# Nanobody mutations against the methyltransferase RlmCD

The target is 23S rRNA (uracil-C(5))-methyltransferase RlmCD, modelled with this sequence: MARQGLRPDVVVLDPPRRGCAREALDAVIAMKAPRLVYVSCEPGTLARDLRYLAIRGYQVREVQPVDMFPWTHHVESIVLMTNSGLKGK

The starting nanobody, numbered sequentially along its chain: QVQLVESGGGLVQPGGSLRLSCAASGFTLSSYVMGWFRQDPGKEREFVAALSSSGHIMAYADSVKGRFTISRDNAKNTLYLQMNNPKPEDTAVYYCARASTPGSEFSLENFGYWGQGTQVTVSS

Computed backbone of the complex, before any changes:
């Protein structure tokens, strides 16, 4: 019995400072979620990974600097991306 | 033998919180994609959340995004679902599930091992 229609609506990527492995990004793209949320503490790997996702149709919609762990005094960036080709699917 | 035992279900008020636990045995939890599903009587199981084997990629259904968080404790070999701000429509039996094979892929057709479920009831 197939479990059709169980595609996730949102995928959150919260990688270490080195960012995502290409294989991980490819797996995320294959899920075909219309929205991605990328949580990053490292601007360099964020920019690299967002560029790769953009080539695959995920456009940046919002970037929010946040203090997700106020007791650590680290600021992270939360990036919302959408794929308009998957919207409404 | 692979076993998944859910616990932590019960009655919760809207706006409260509840944490579900899934104790895993017979395998190393961090080697597999893990997930939470839920089911109303008479309906098919519905995807809730999944966590990659690396622990760095999380997938959620739109109905729970921003309210539920999937996590794990590798030392305890235990998967969690933190349910914040539950709503009456979250009332269901919640199931822990493991991917059939090791790896980081989030194919929902690949979940082949399931727990017995734990009831969550959100008062109206």
């Amino acid at each position: 019995m197939a479990r059709q229609g169980l595609r996730p609506d949102v995928v959150v990527l919260d990688p270490p400072r080195r960012g995502c492995a290409r294989e991980a990004l490819d797996a995320v793209i294959a899920m075909k979620a219309p929205r991605l949320v990328y949580v990053s503490c490292e601007p360099g790997t964020l920019a690299r990974d967002l560029r790769y996702l953009a080539i695959r149709g995920y456009q940046v919609r919002e970037v929010q600097p946040v203090d997700m762990f106020p007791w650590t005094h680290h600021v992270e960036s939360i990036v919302l991306m959408t794929n308009s080709g998957l919207k409404g699917k | 033998q692979v076993q998944l035992v859910e616990s932590g279900g019960g009655l919760v008020q809207p706006g409260g919180s509840l944490r579900l636990s899934c104790a895993a045995s017979g395998f190393t939890l961090s080697s597999y994609v893990m997930g939470w599903f839920r089911q109303d009587p008479g309906k098919e199981r519905e995807f809730v959340a999944a966590l990659s084997s690396s622990g760095h990629i999380m997938a959620y259904a739109d109905s729970v995004k921003g309210r539920f968080t999937i996590s794990r404790d590798n030392a305890k070999n235990t998967l969690y679902l933190q349910m914040n701000n539950p709503k009456p429509e979250d009332t269901a039996v919640y199931y822990c599930a493991r991917a059939s094979t090791p790896g980081s892929e989030f194919s929902l057709e690949n979940f082949g091992y399931w727990g017995q479920g734990t009831q969550v009831t959100v008062s109206s």

All structures and outcomes here are computed predictions, not measurements, and real binding may differ.

Mutant 1. The nanobody takes arginine in place of His56 and leucine in place of Met58, and predicted binding is much weaker than for the starting design, which serves as the reference. In the reference, these CDR2 residues form backbone hydrogen bonds with target Asp14 and Val12 respectively, and the histidine also rests against target Pro15 and Pro16. The mutant has no reliable binding mode. Either new side chain could disturb the backbone pairing.

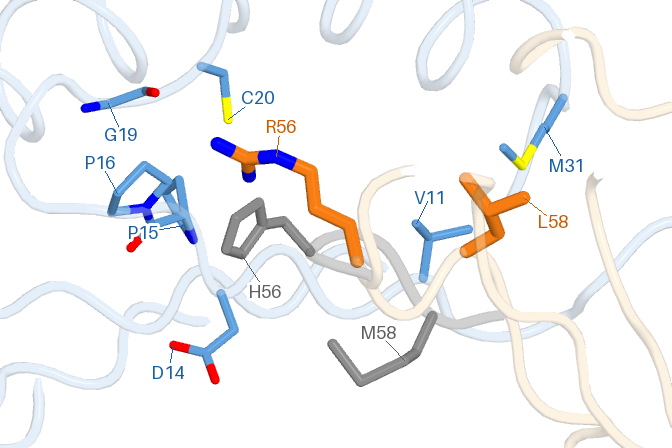
Overlay of Arg56 and Leu58 (orange) on the old side chains (gray), near target Asp14, Pro15 and Pro16 (blue). The close-ups each come from a single predicted structure, whose polar contacts are dashed; the text follows the consensus of the predictions, so the two can differ.

Mutant 2. With glutamine in place of Met58 and leucine in place of Phe106, computed binding goes down sharply. Met58 lies against target Val12 in the reference, and Phe106 in CDR3 meets target Met31. The mutant cannot be placed with confidence. A polar amide and a smaller side chain may both suit these nonpolar partners poorly, but their effects cannot be separated.

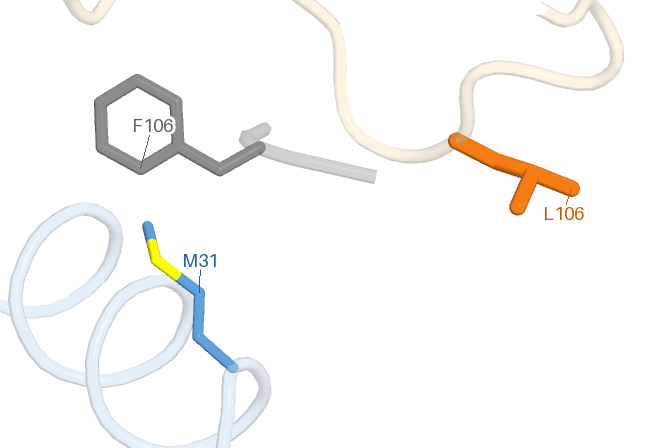
Overlay of leucine in place of Phe106, near target Met31.

Mutant 3. Serine in place of Pro102 and tryptophan in place of Phe106 are together predicted to be helpful. Position 102 in CDR3 has no stable contact with either side chain, and tryptophan touches target Met31 just as phenylalanine does. The larger ring may cover the methionine better, or losing proline may relax the loop; the contacts do not settle this. Both mutations carry forward into the new reference.

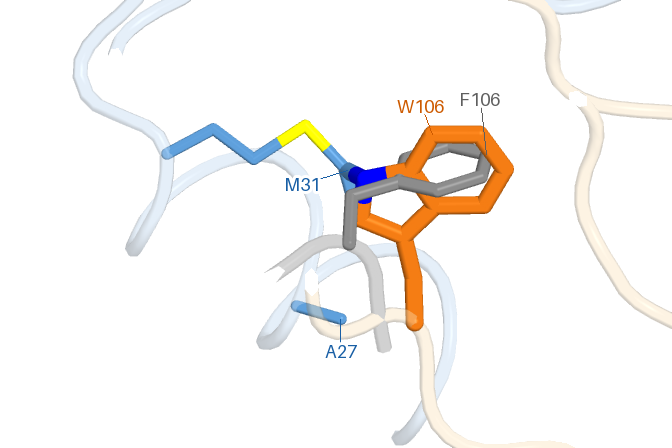
Overlay of tryptophan in place of Phe106, near target Ala27 and Met31.

Mutant 4. A design with isoleucine in place of Ser104 and phenylalanine in place of Trp106 scores below the reference. Neither residue at 104 engages the target consistently, and both rings at 106 reach target Met31. The smaller ring might bury less surface here, but the unchanged contacts leave the drop unexplained.

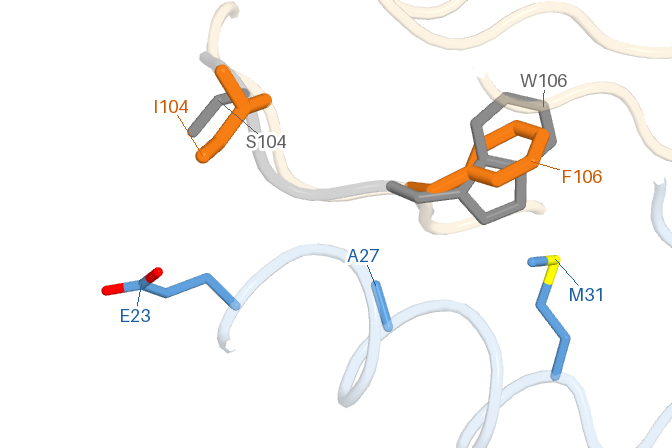
Isoleucine in place of Ser104 and phenylalanine in place of Trp106, near target Glu23, Ala27 and Met31.

Mutant 5. CDR1 gets isoleucine in place of Leu29 and threonine in place of Ser31, while CDR3 gets alanine in place of Ser100 and arginine in place of Glu109. The predicted effect is strongly negative, and no dependable complex emerges. Of the original four, only Glu109 touches the target, at Gly5. Its charge reversal is a plausible cause, although the other mutations could alter the shape of the loops.

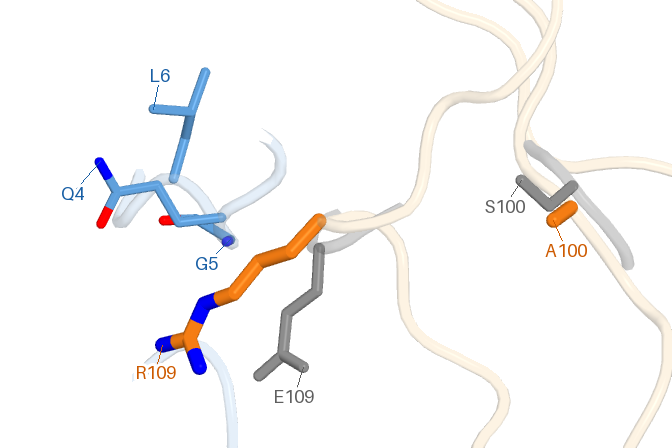
Overlay of the new Arg109 and Ala100, with target Gln4, Gly5 and Leu6.

Mutant 6. The mutations are lysine in place of His56, phenylalanine in place of Ile57, alanine in place of Leu108 and tryptophan in place of Asn110. Predicted binding is far weaker, and the nanobody's placement becomes uncertain. In the reference, His56 sits against target Asp14, Pro15 and Pro16, Ile57 against target Ala24 and Val28, and Leu108 against target Leu6. Asn110 has no lasting contact. A ring at 57 may crowd the target helix, while alanine at 108 probably gives up hydrophobic contact.

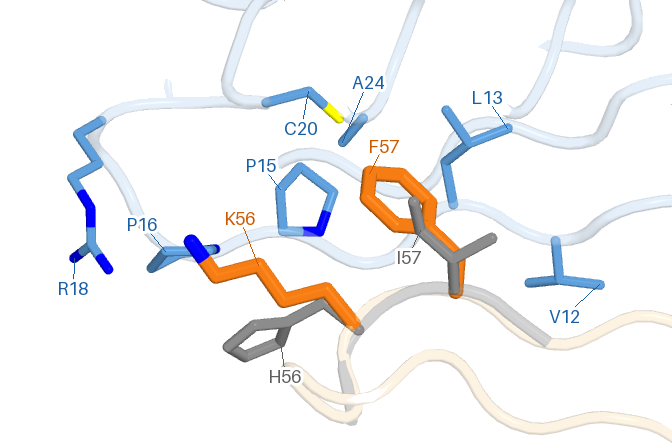
Overlay of the new Lys56 and Phe57, near target Leu13, Pro15, Pro16 and Ala24.

Mutant 7. Serine in place of Glu109, combined with tyrosine in place of Asn110, is predicted to be very harmful. The only reference contact at these positions is between Glu109 and target Gly5, yet the mutant has no well-defined fit. That contact hardly explains so large a loss, and the original pair may also support the conformation of CDR3.

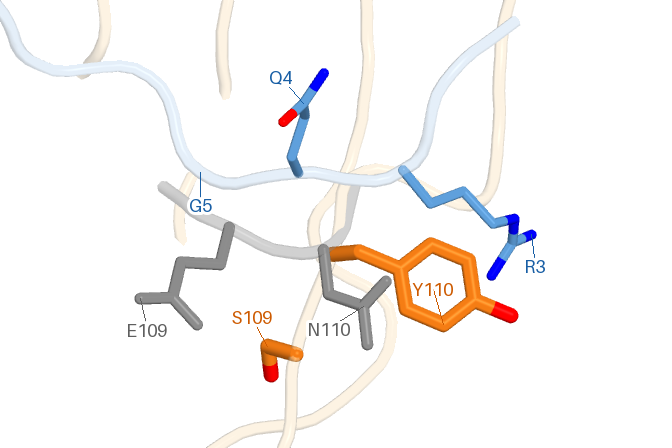
Overlay of the new Ser109 and Tyr110, near target Arg3, Gln4 and Gly5.

Mutant 8. CDR3 receives arginine in place of Ser100, isoleucine in place of Ser104, aspartate in place of Glu105 and phenylalanine in place of Trp106. Computed binding goes up, and this becomes the reference. Unlike the serine, Ile104 lies on target Ala24 and Ala27, a helix face suited to a nonpolar side chain. Phe106 keeps target Met31 and adds target Leu6. Positions 100 and 105 make no stable contact before or after. However, the same mutations at 104 and 106 score lower on their own in mutant 4, so Arg100, Asp105 or both may help by repositioning the loop.

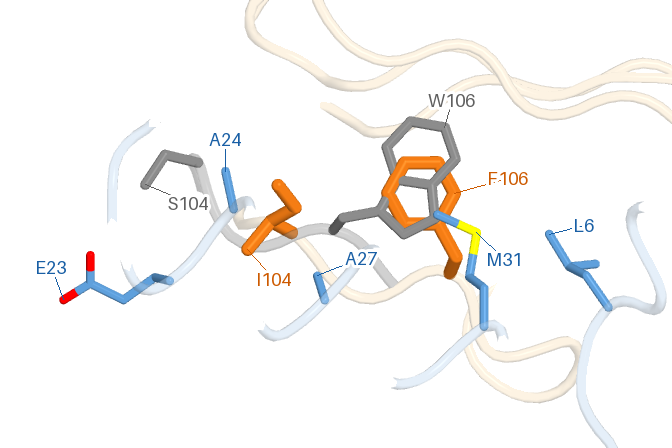
Overlay of the new Ile104 and Phe106, near target Leu6, Ala24, Ala27 and Met31.

Mutant 9. With methionine in place of Ile104 and tyrosine in place of Ser107, predicted binding is stronger. The longer, flexible methionine stays on target Ala24 and trades target Ala27 for Glu23. Tyr107 rests against target Arg3, where serine has no regular partner, and the nanobody's Glu109 also gains contact with that arginine. Aromatic rings pair well with arginine, which may contribute, though neither mutation is tested alone. Both are kept in the reference.

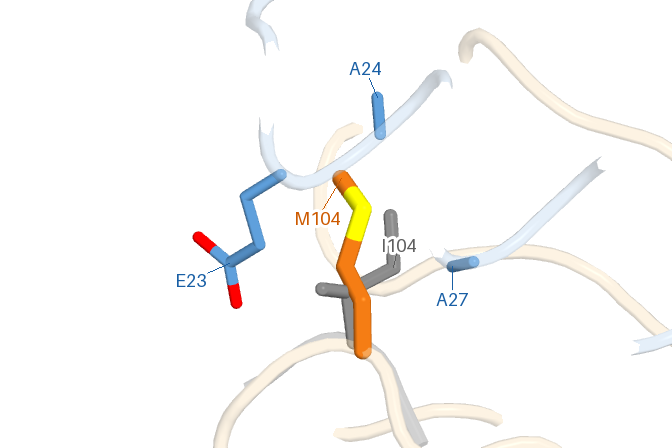
Methionine in place of Ile104, near target Glu23, Ala24 and Ala27.

Mutant 10. Arginine in place of Phe106 and asparagine in place of Glu109 send computed binding steeply down, leaving no trustworthy complex. In the reference, Phe106 sits among target Leu6, Ala27 and Met31, while Glu109 forms a salt bridge with target Arg3 and a hydrogen bond to the backbone of target Gln4. The likely costs are a charge in a hydrophobic patch and a neutral amide that cannot maintain the salt bridge.

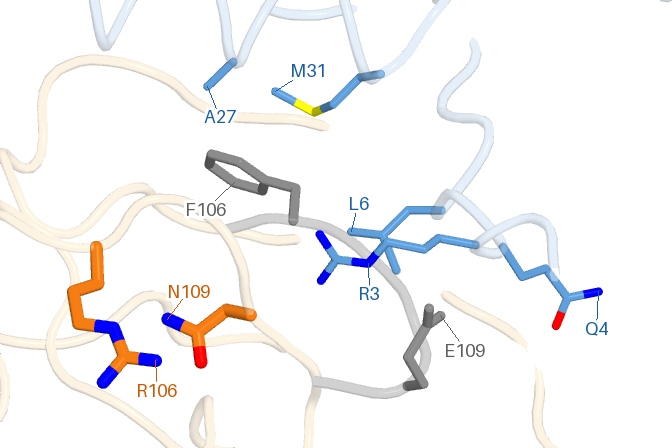
Overlay of the new Arg106 and Asn109, near target Arg3, Gln4, Leu6 and Met31.

Mutant 11. This design has serine in place of Met104, serine in place of Tyr107, arginine in place of Glu109 and tyrosine in place of Phe111. It scores far below the reference. Position 104 lets go of target Glu23 and Ala24, 107 of target Arg3, and 111 of target Leu6. Arg109 touches target Met1 instead of pairing with Arg3, which may repel it. The nanobody shifts, and its Lys65 loses a salt bridge to target Asp9 while its Asp62 gains one to target Arg35. That exchange apparently cannot offset the lost CDR3 contacts.

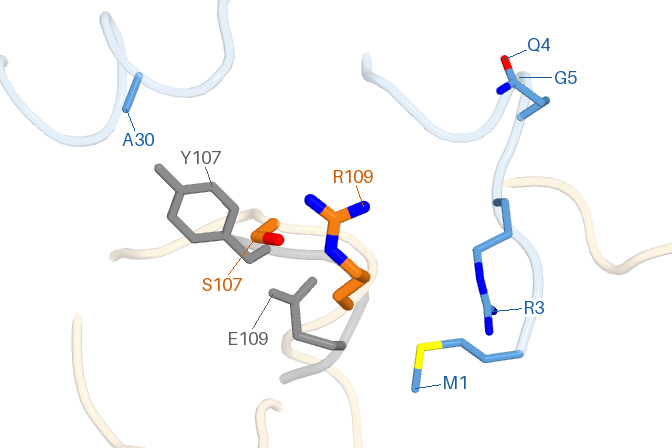
The new Arg109 and Ser107, with target Met1, Arg3 and Gln4.

Mutant 12. For tyrosine in place of both Ile57 and Phe106, the predicted effect is strongly negative. The reference has Ile57 against target Leu13 and Val28, and Phe106 against target Leu6, Ala27 and Met31. The mutant finds no clear placement. Both sites are nonpolar, so a buried hydroxyl would probably lack a partner, and the ring may be too bulky at 57.

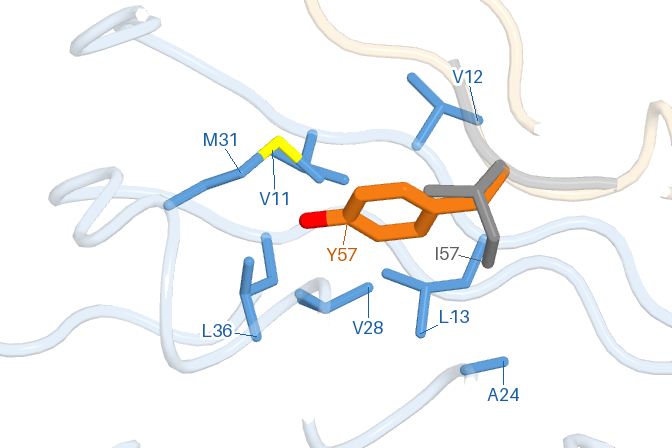
Overlay of tyrosine in place of Ile57, near target Leu13, Ala24 and Val28.

Mutant 13. Valine in place of Ile57 and leucine in place of Met58 are jointly predicted to be very harmful, with the binding mode left unresolved. Valine is one carbon smaller and may fill the space by target Leu13 and Val28 less well. Leucine branches where methionine does not, which may disturb the fit and backbone pairing at target Val12. Keeping these positions hydrophobic does not seem to be enough.

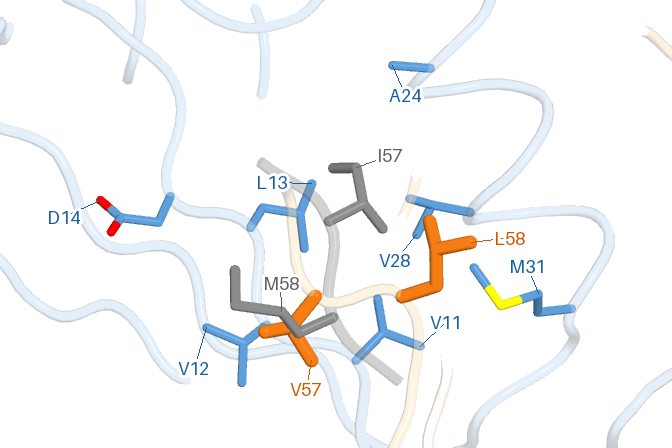
Overlay of the new Val57 and Leu58, near target Val12, Leu13 and Val28.

Mutant 14. With serine in place of Glu109 and valine in place of Phe111, predicted binding is much weaker, and the model yields no convincing complex. Serine lacks the charge and reach that Glu109 brings to target Arg3 and Gln4. Valine may be too short to meet target Leu6 as the phenyl ring does. Either loss could loosen this end of CDR3.

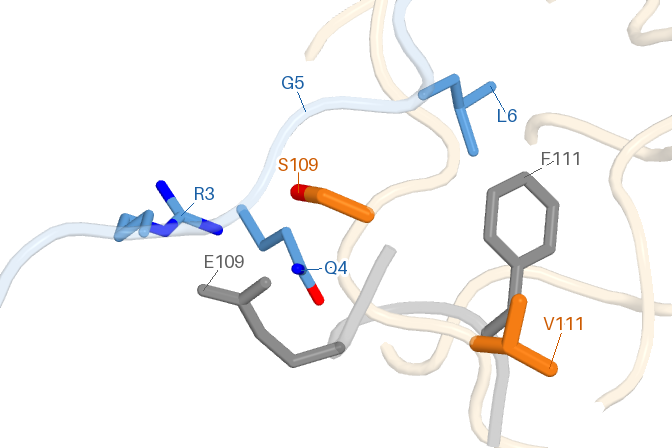
Overlay of the new Ser109 and Val111, near target Arg3, Gln4 and Leu6.

Mutant 15. The nanobody carries leucine in place of Phe106 and isoleucine in place of Leu108, and scores far below the reference. Leu106 retains target Met31 but loses target Leu6 and Ala27. Ile108 still touches target Leu6 but gives up the packing and backbone hydrogen bond with target Gln4. Elsewhere, Met104 leaves target Glu23 and the salt bridge from Glu109 to target Arg3 breaks. Side-chain shape at 106, 108 or both therefore appears to position much of the loop.

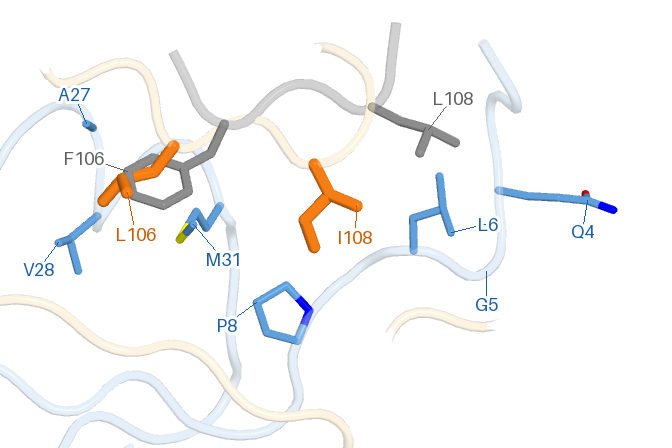
The new Leu106 and Ile108, near target Gln4, Leu6, Ala27 and Met31.

Mutant 16. With valine in place of Ile57 and arginine in place of Asp105, computed binding goes down by a wide margin, and the docking is uncertain. In the reference, Asp105 forms a salt bridge with target Arg3, so arginine could turn attraction into repulsion. Valine may also loosen the packing on target Leu13 and Val28, consistent with mutant 13.

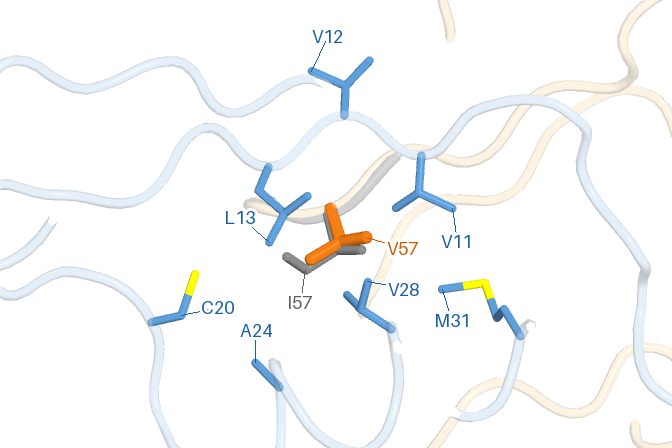
Overlay of valine in place of Ile57, near target Leu13, Ala24 and Val28.

The best design overall is mutant 9, which has a confidently modelled interface and much stronger predicted binding than the start. It differs from the starting nanobody by Arg100, Ser102, Met104, Asp105 and Tyr107, all in CDR3.

Its sequence: QVQLVESGGGLVQPGGSLRLSCAASGFTLSSYVMGWFRQDPGKEREFVAALSSSGHIMAYADSVKGRFTISRDNAKNTLYLQMNNPKPEDTAVYYCARARTSGMDFYLENFGYWGQGTQVTVSS

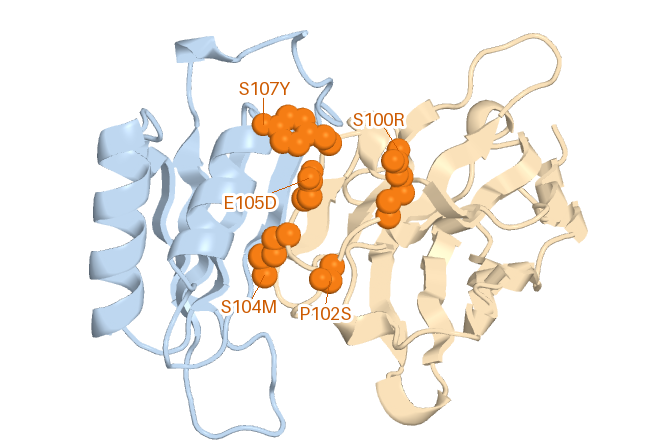
The whole final complex, with the target pale blue, the nanobody pale orange and side chains that differ from the start as orange spheres.

The predictions favor a binder that pairs its backbone with the target's Asp9 to Asp14 stretch, here through His56, Met58 and Tyr60, with Ile57 fitted against target Leu13 and Val28. Every mutant that alters positions 56 to 58 scores far lower, though each carries more than one mutation. Target Leu6 is best surrounded by hydrophobic side chains, supplied by framework Phe37 and Phe47 and by CDR3 Phe106, Leu108 and Phe111.

On the target helix, the predictions favor methionine or isoleucine at binder position 104 and phenylalanine or tryptophan at 106, with the benefit depending on the rest of the loop. Around target Arg3, they favor acidic residues at 105 and 109 and tyrosine at 107. Judging from the combined mutations, the changes to avoid are removing or reversing those negative charges, putting charged, polar or smaller side chains at 57, 106 or 111, and treating similar hydrophobic residues as interchangeable at 57, 58 or 108.